Target, Death on curing protein from Haloarculaceae: MTNDPDLPTPDEIITIHDEIEDVYDLKYTGAAVAAPRLELRNILEEVEEYDGTFLRAAALLRNVLTAHLFEDANKRTSWTVTAFYLESRGAEPAVTDKDEVEKVLKRVRRYDVEELADWLAEGEIDRERLQ

Starting nanobody, numbered sequentially along the chain: QVQLVESGGGLVQAGGSLRLSCAASGSSLSRYIFGWYRQAPGKQRELVAVILAKPLVDYADSVEGRSTISSDNAKNTVYLQLSSLKPEDTAVYYCNAIPILLRGGSPDNNYWGQGTQVTVSS

Computed backbone of the complex, before any changes:
Amino acid sequence: MTNDPDLPTPDEIITIHDEIEDVYDLKYTGAAVAAPRLELRNILEEVEEYDGTFLRAAALLRNVLTAHLFEDANKRTSWTVTAFYLESRGAEPAVTDKDEVEKVLKRVRRYDVEELADWLAEGEIDRERLQ
Amino acid sequence: QVQLVESGGGLVQAGGSLRLSCAASGSSLSRYIFGWYRQAPGKQRELVAVILAKPLVDYADSVEGRSTISSDNAKNTVYLQLSSLKPEDTAVYYCNAIPILLRGGSPDNNYWGQGTQVTVSS
């Protein structure tokens, strides 16, 4: 397996999070875990095990979000990082509905990586699980 | 590196609408967080709306339900649509671009436009 140079680094993910803290003037800031860079390195290694842009994007989204690395803005950070990765690969999420994105991110554990990849690539997802 | 030029401000009666535009040049929109801020006389600059990454946008409570932020990558332009305008919305409106990533270094400072005046008469 070769390193994917389009994936963000752990420091880039933390920087995106810090910018979001500043934009929203968040009350609860910083890492929620002892070693966020180590956790992000492990997450990125797992992401690289998937083959293809949308599978990697979905794994990135799911794994950053579910790791709860930060005190606040985990959903905003995970989405922004994922959209950045897709853009660097010349792609973008198929999803155009903000409310649907928010509902899926809130319920991300209900979907596996392959289901999230189809959602990002084609807008296809089991919406009954959003209830 | 990116230059931002706001337009679309002006004098409008309460209850009216305006569309503010922020034209970007020198760089593509795709790698920036974009926000609209405003500053009323004697007040601090405050966030009005932000695009993190489409379709995720957020709004200040004071404009929620009566504003829409959007972008057009083909025109390299970000918009703020304001409706149901109130005298309290009177301010200079600024667009802002924050570079998301500088690989191997710190991000540069934020980029700001010159501002466009919105005046809402009662």
């Amino acid at each position: 397996m070769t390193n994917d140079p389009d994936l963000p680094t752990p420091d880039e993910i933390i920087t995106i999070h810090d910018e979001i803290e500043d934009v929203y003037d968040l009350k609860y800031t910083g890492a929620a875990v002892a070693a966020p860079r180590l956790e992000l390195r492990n997450i990125l290694e797992e992401v690289e095990e998937y083959d293809g842009t949308f599978l990697r994007a979905a794994a990135l989204l799911r794994n950053v979000l579910t790791a709860h690395l930060f005190e606040d803005a985990n959903k905003r950070t995970s989405w922004t990082v994922t959209a950045f990765y897709l853009e660097s690969r010349g792609a973008e999420p198929a999803v155009t509905d903000k409310d649907e994105v928010e509902k899926v991110l809130k319920r991300v554990r209900r979907y596996d990586v392959e289901e999230l990849a189809d959602w990002l690539a084609e807008g296809e997802i089991d919406r009954e699980r959003l209830q | 590196q990116v230059q931002l030029v706001e337009s679309g401000g002006g004098l409008v009666q309460a209850g009216g609408s305006l569309r503010l535009s922020c034209a970007a040049s020198g760089s593509s929109l795709s790698r920036y967080i974009f926000g609209w801020y405003r500053q009323a006389p004697g007040k601090q600059r405050e966030l009005v709306a932000v695009i993190l990454a489409k379709p995720l946008v957020d709004y200040a409570d004071s404009v929620e339900g009566r504003s829409t932020i959007s972008s057009d990558n083909a025109k390299n332009t970000v918009y703020l649509q304001l409706s149901s305008l109130k005298p309290e919305d009177t301010a200079v409106y600024y667009c802002n671009a924050i570079p998301i990533l500088l690989r191997g270094g710190s991000p540069d400072n934020n980029y700001w436009g010159q501002g466009t005046q919105v005046t809402v008469s009662s």

All structures and binding effects described here were computed and would need to be checked by experiment.

## Trial 1: Ala53 and Ile98

Phenylalanine in place of the binder's Ala53, with tryptophan in place of Ile98, reduced predicted binding. In CDR2, Phe53 kept the backbone hydrogen bond to target Trp79 and added packing against Thr80, Ala83 and Phe84. In CDR3, Trp98 reached beyond target Glu19 to Asp22 and Val23. Binder Lys54 lost its backbone bond to target Trp79. The rings touched more surface but may have fitted it less well.

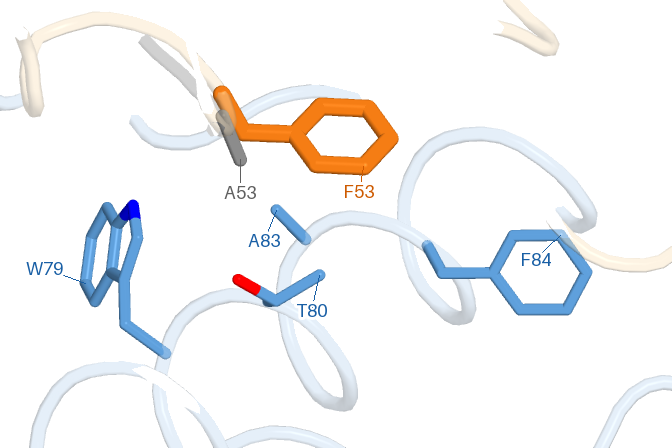
Phenylalanine (orange) in place of Ala53 (gray), with target Trp79, Thr80, Ala83 and Phe84 in blue. The close-ups each come from a single predicted structure, whose polar contacts are dashed; the text follows the consensus of the predictions, so the two can differ.

## Trial 2: Ala53 and Arg103

The modelled interaction got weaker with serine in place of Ala53 and tryptophan in place of Arg103. Ser53 hydrogen-bonded to target Trp79 and Thr80. In CDR3, Arg103 had formed a salt bridge with target Glu12 and a hydrogen bond to the Pro5 backbone, whereas tryptophan only grazed Glu12. Losing those polar contacts was a plausible cost, though the serine may have contributed.

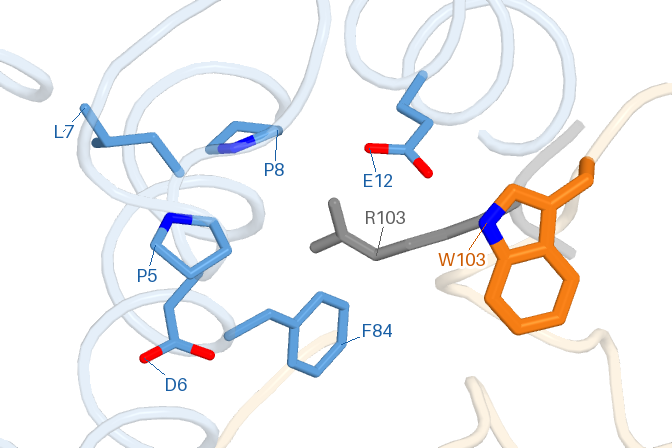
Tryptophan in place of Arg103, near target Pro5, Asp6 and Glu12.

## Trial 3: Arg31 and Pro55

With threonine in place of Arg31 and histidine in place of Pro55, computed binding went down sharply. CDR1 lost its salt bridge to target Glu87. In CDR2, proline had nestled among target Trp79, Thr96, Asp97, Lys98 and Val101; histidine kept only Thr96 and hydrogen-bonded to Glu92. Binder Ala53 and Lys54 both lost their backbone bonds to Trp79, suggesting that the loop had slipped from its site.

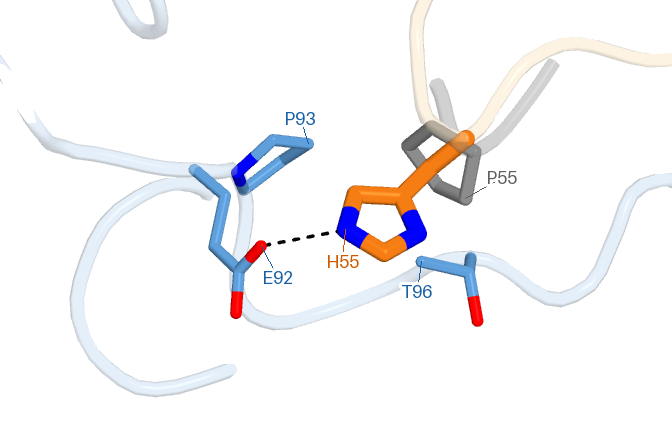
Histidine in place of Pro55, with target Glu92, Pro93 and Thr96 and the old binder overlaid on the new pose.

## Trial 4: Arg31 and Ile100

Lysine in place of Arg31 and proline in place of Ile100 improved predicted binding, and this design replaced the starting one as the template. Pro100 kept isoleucine's contact with target Ile16 and added Phe84, while binder Ile33 and Leu47 settled against target Thr80 and Val23, respectively. This nonpolar packing may have outweighed the loss of the Glu87 salt bridge at position 31 and of Lys54's backbone bond. Neither mutation was tested alone.

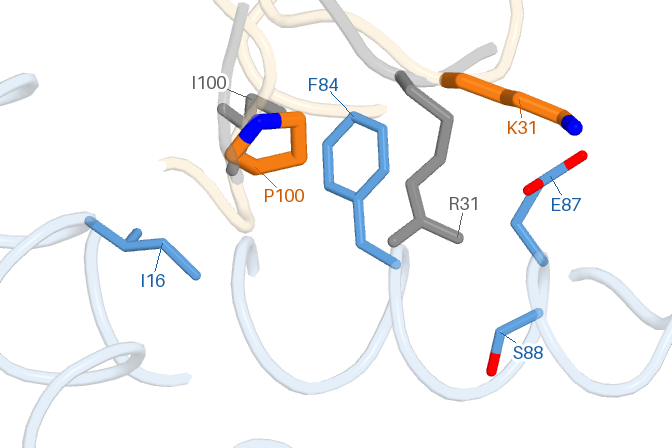
Proline in place of Ile100 and lysine in place of Arg31, with target Ile16, Phe84, Glu87 and Ser88.

## Trial 5: Leu52 and Leu56

Isoleucine in place of Leu52 and valine in place of Leu56 weakened the modelled interaction. Position 52 kept target Tyr24 but traded Arg76 for Thr80, and position 56 kept Trp79 but traded Val101 for Arg76. Binder Asp58 gained a salt bridge to Arg76, while Ile33 lost its contact with Thr80. Side chains that branch close to the backbone may have fitted this surface less well than leucine.

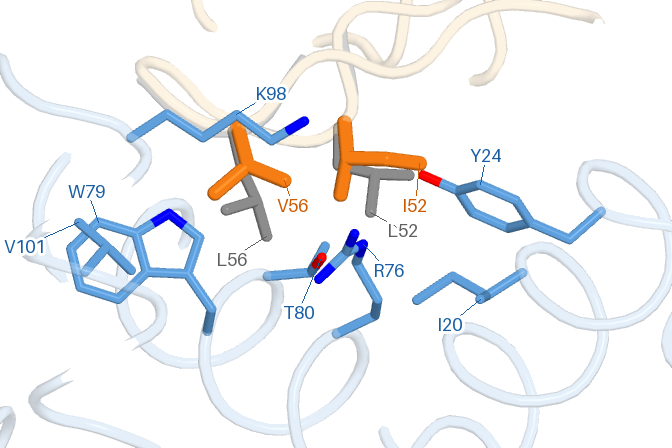
Isoleucine in place of Leu52 and valine in place of Leu56, among target Tyr24, Arg76, Trp79, Thr80 and Val101.

## Trial 6: Lys54 and Val57

Predicted binding was essentially unchanged by glutamate in place of Lys54 and threonine in place of Val57, so the template stayed. Position 54 only brushed target Trp79 with either charge. Position 57 bonded to target Lys98 through its backbone, which probably explained the tolerance for a different side chain.

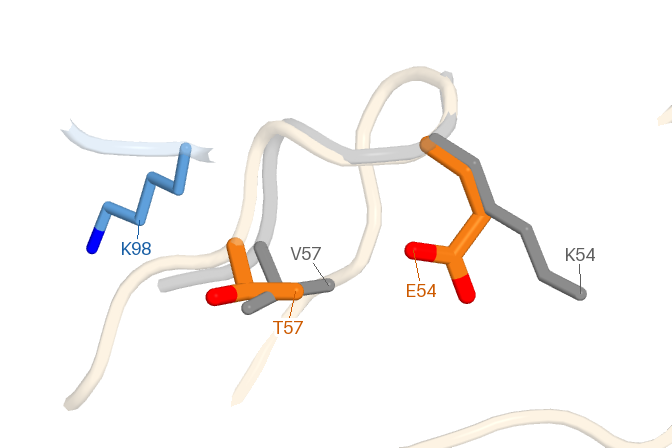
Threonine in place of Val57 and glutamate in place of Lys54, with target Lys98.

## Trial 7: Phe34 and Asn109

Computed binding went up with methionine in place of Phe34 and arginine in place of Asn109, and both entered the template. Position 34, in CDR1, had no lasting target contact before or after. Unlike asparagine, Arg109 in CDR3 just reached target Thr15 and Glu19. A positive charge near this acidic helix may have helped, but so might a change within the nanobody caused by Met34.

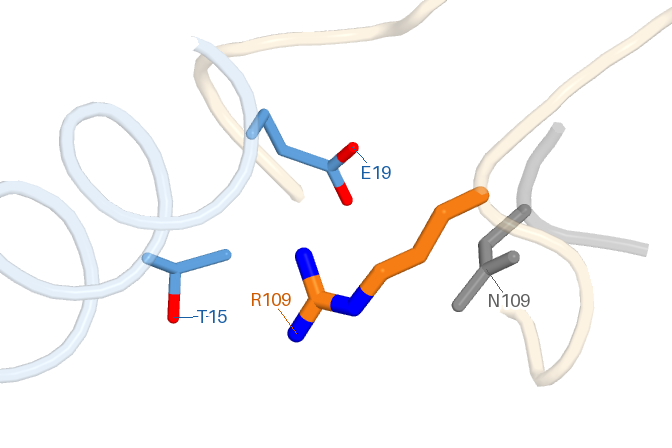
Arginine in place of Asn109, with target Thr15 and Glu19.

## Trial 8: Lys54 and Val57

Glutamate in place of Lys54, now with isoleucine in place of Val57, left the modelled interaction about as strong as before. The light touch on target Trp79 and the backbone bond to Lys98 both persisted. Binder Leu102 gained a backbone hydrogen bond to target Glu12, to no evident benefit, and neither mutation was kept.

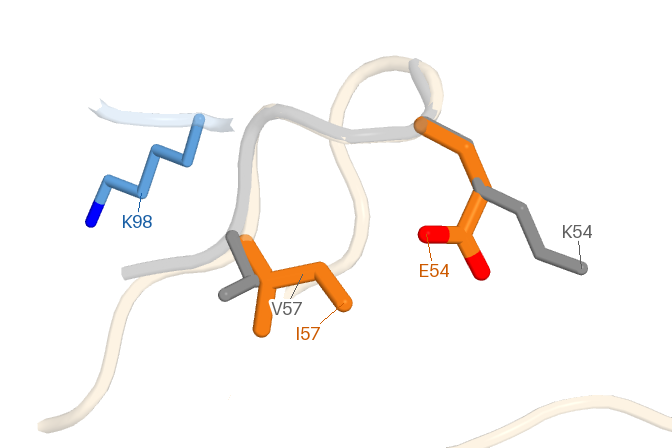
Isoleucine in place of Val57 and glutamate in place of Lys54, with target Lys98.

## Trial 9: Pro99

Leucine in place of Pro99 improved predicted binding and joined the template. Neither residue made steady contact with the target, so direct contacts did not explain the gain. Removing proline's backbone constraint may have let CDR3 position its other residues better.

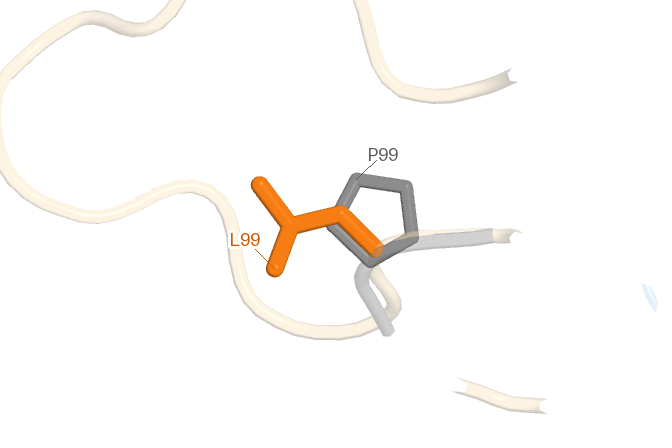
Leucine in place of Pro99, with no target residue near enough to show.

## Trial 10: Lys31 and Arg103

Putting leucine in place of both Lys31 and Arg103 lowered computed binding. Position 31 still only skimmed target Phe84 and Glu87. Arg103 had held a salt bridge to target Glu12 and hydrogen bonds to the backbone of Pro5 and Asp6, none of which leucine could supply. As in trial 2, losing the arginine was a likely cause, though not an isolated one.

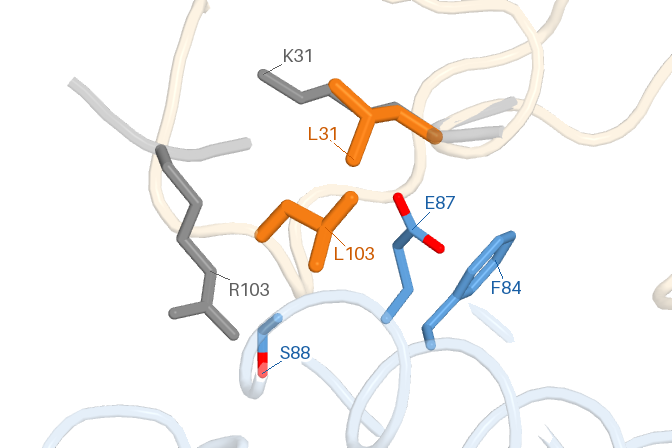
Leucine in place of Arg103 and Lys31, with target Phe84, Glu87 and Ser88 and the old binder overlaid on the new pose.

## Trial 11: Ala53 and Arg109

Tryptophan in place of Ala53, together with lysine in place of Arg109, reduced predicted binding. In the template, Arg109 by now lay against target Thr15 and formed a salt bridge with Glu19; lysine preserved both contacts. Trp53 lost alanine's backbone bond and spread across target Lys75, Arg76, Trp79, Lys98, Val101 and Leu105. Although binder Leu52 and Lys54 gained backbone bonds, Pro55 came away from target Trp79, Thr96 and Asp97. The large ring appeared to compete for proline's site.

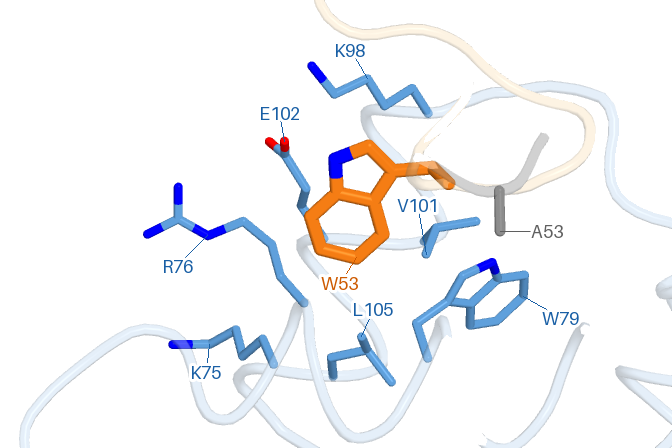
Tryptophan in place of Ala53, among target Lys75, Arg76, Trp79, Lys98, Val101 and Leu105.

## Trial 12: Pro107

With valine in place of Pro107, computed binding stayed about level, and the template was retained. Neither side chain engaged the target from this CDR3 position.

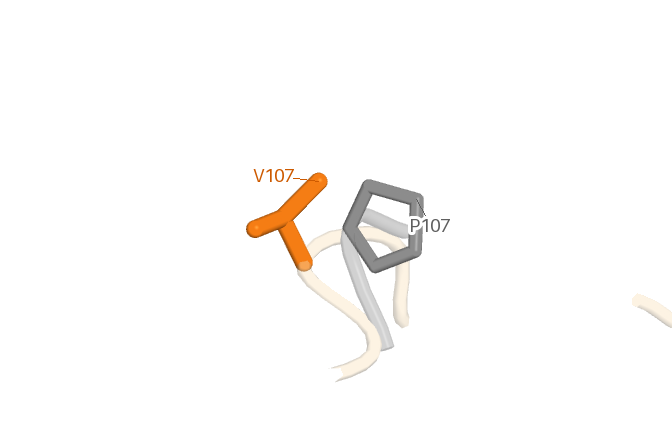
Valine in place of Pro107, with no target residue close enough to draw.

## Trial 13: Pro55 and Arg103

The modelled interaction got much weaker with aspartate in place of Pro55 and leucine in place of Arg103. Of proline's partners, Asp55 retained only target Thr96, and Leu103 again lost arginine's contacts. Binder Ala53 and Ile33 let go of target Trp79 and Thr80, while Lys54 paired with target Glu92. The drop exceeded that in trial 10, pointing to an added cost at position 55.

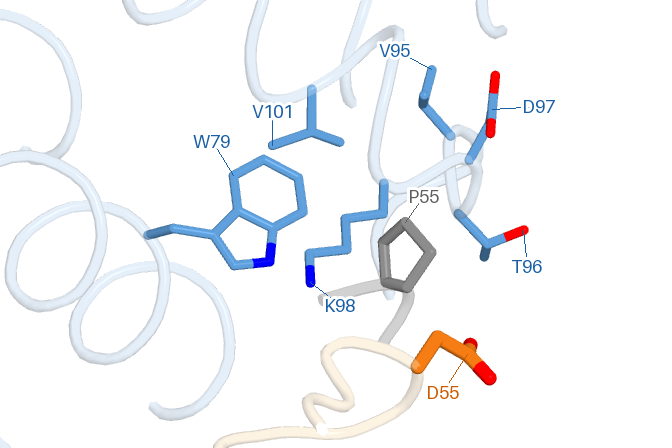
Aspartate in place of Pro55, with target Trp79, Val95 through Lys98, and Val101.

## Trial 14: Lys54

Phenylalanine in place of Lys54 made no appreciable difference to predicted binding and was not carried forward. The ring rested on target Thr96, whereas lysine had grazed Trp79. Like the glutamate trials, this suggested that the side chain here mattered little.

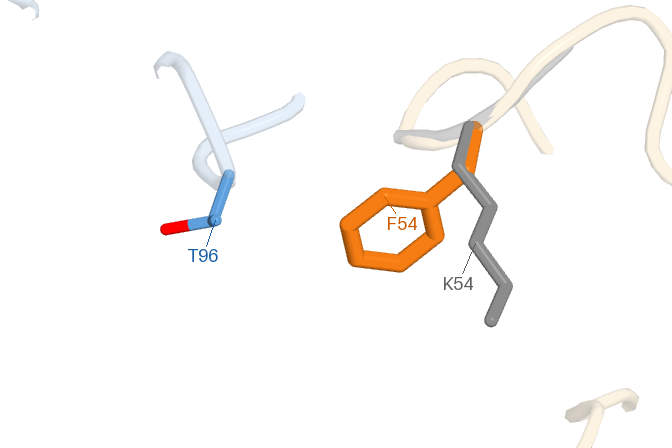
Phenylalanine in place of Lys54, beside target Thr96.

## Trial 15: Pro55 and Pro100

Aspartate in place of Pro55 and methionine in place of Pro100 sent computed binding far down. Met100 preserved the contacts with target Ile16 and Phe84, but Asp55 again held only Thr96, with the same surrounding changes as in trial 13. The repetition suggested that a charged side chain could not stand in for proline's compact, rigid ring against Trp79 and Val101.

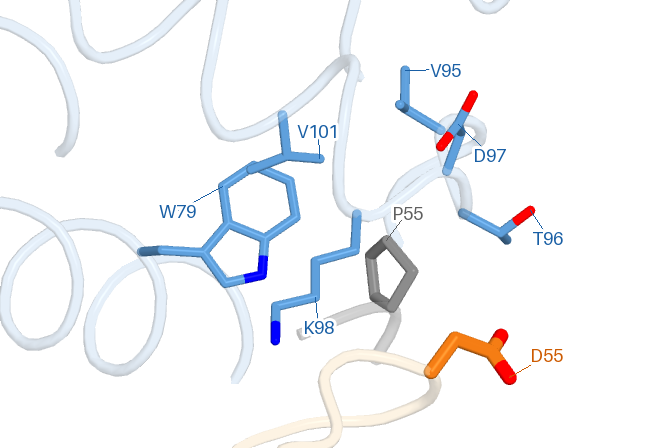
Aspartate in place of Pro55, shown with target Trp79, Thr96, Asp97, Lys98 and Val101.

## The final design and what the target favors

The best design was the template from trial 9, with predicted binding greatly improved over the start. It carried the new residues Lys31, Met34, Leu99, Pro100 and Arg109.

Final sequence: QVQLVESGGGLVQAGGSLRLSCAASGSSLSKYIMGWYRQAPGKQRELVAVILAKPLVDYADSVEGRSTISSDNAKNTVYLQLSSLKPEDTAVYYCNAILPLLRGGSPDRNYWGQGTQVTVSS

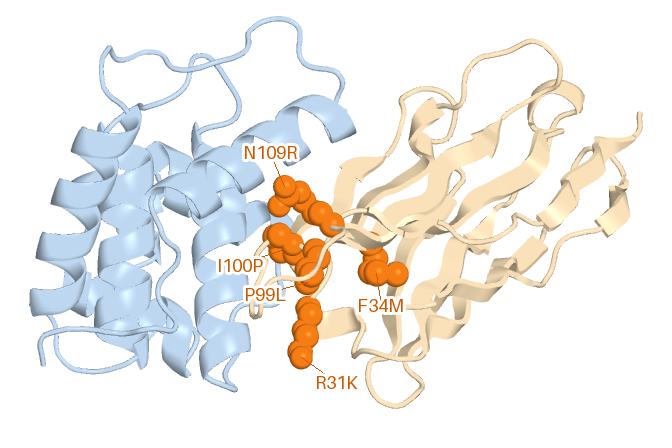
The final complex, with the target pale blue, the binder pale orange and side chains that differ from the start as orange spheres.

In CDR2, the predictions favored a small alanine at 53, proline at 55 and leucine at 56 around target Trp79, with leucine at 52 against Tyr24 and Arg76. Binder Asp58 also engaged target Tyr24 and Lys98 but was never varied.

In CDR3, they favored nonpolar packing on target Ile16 and Phe84, supplied by Pro100, and positive charges facing the acidic helix: Arg103 at Glu12 and Arg109 at Glu19. Leu99 was the only mutation that improved predicted binding on its own, despite lacking direct contact. Positions 54, 57 and 107 tolerated the substitutions tried.

Although drawn from paired mutations, the predictions argued against replacing Pro55 above all, and also against removing Arg103, enlarging Ala53 or swapping both CDR2 leucines for beta-branched residues.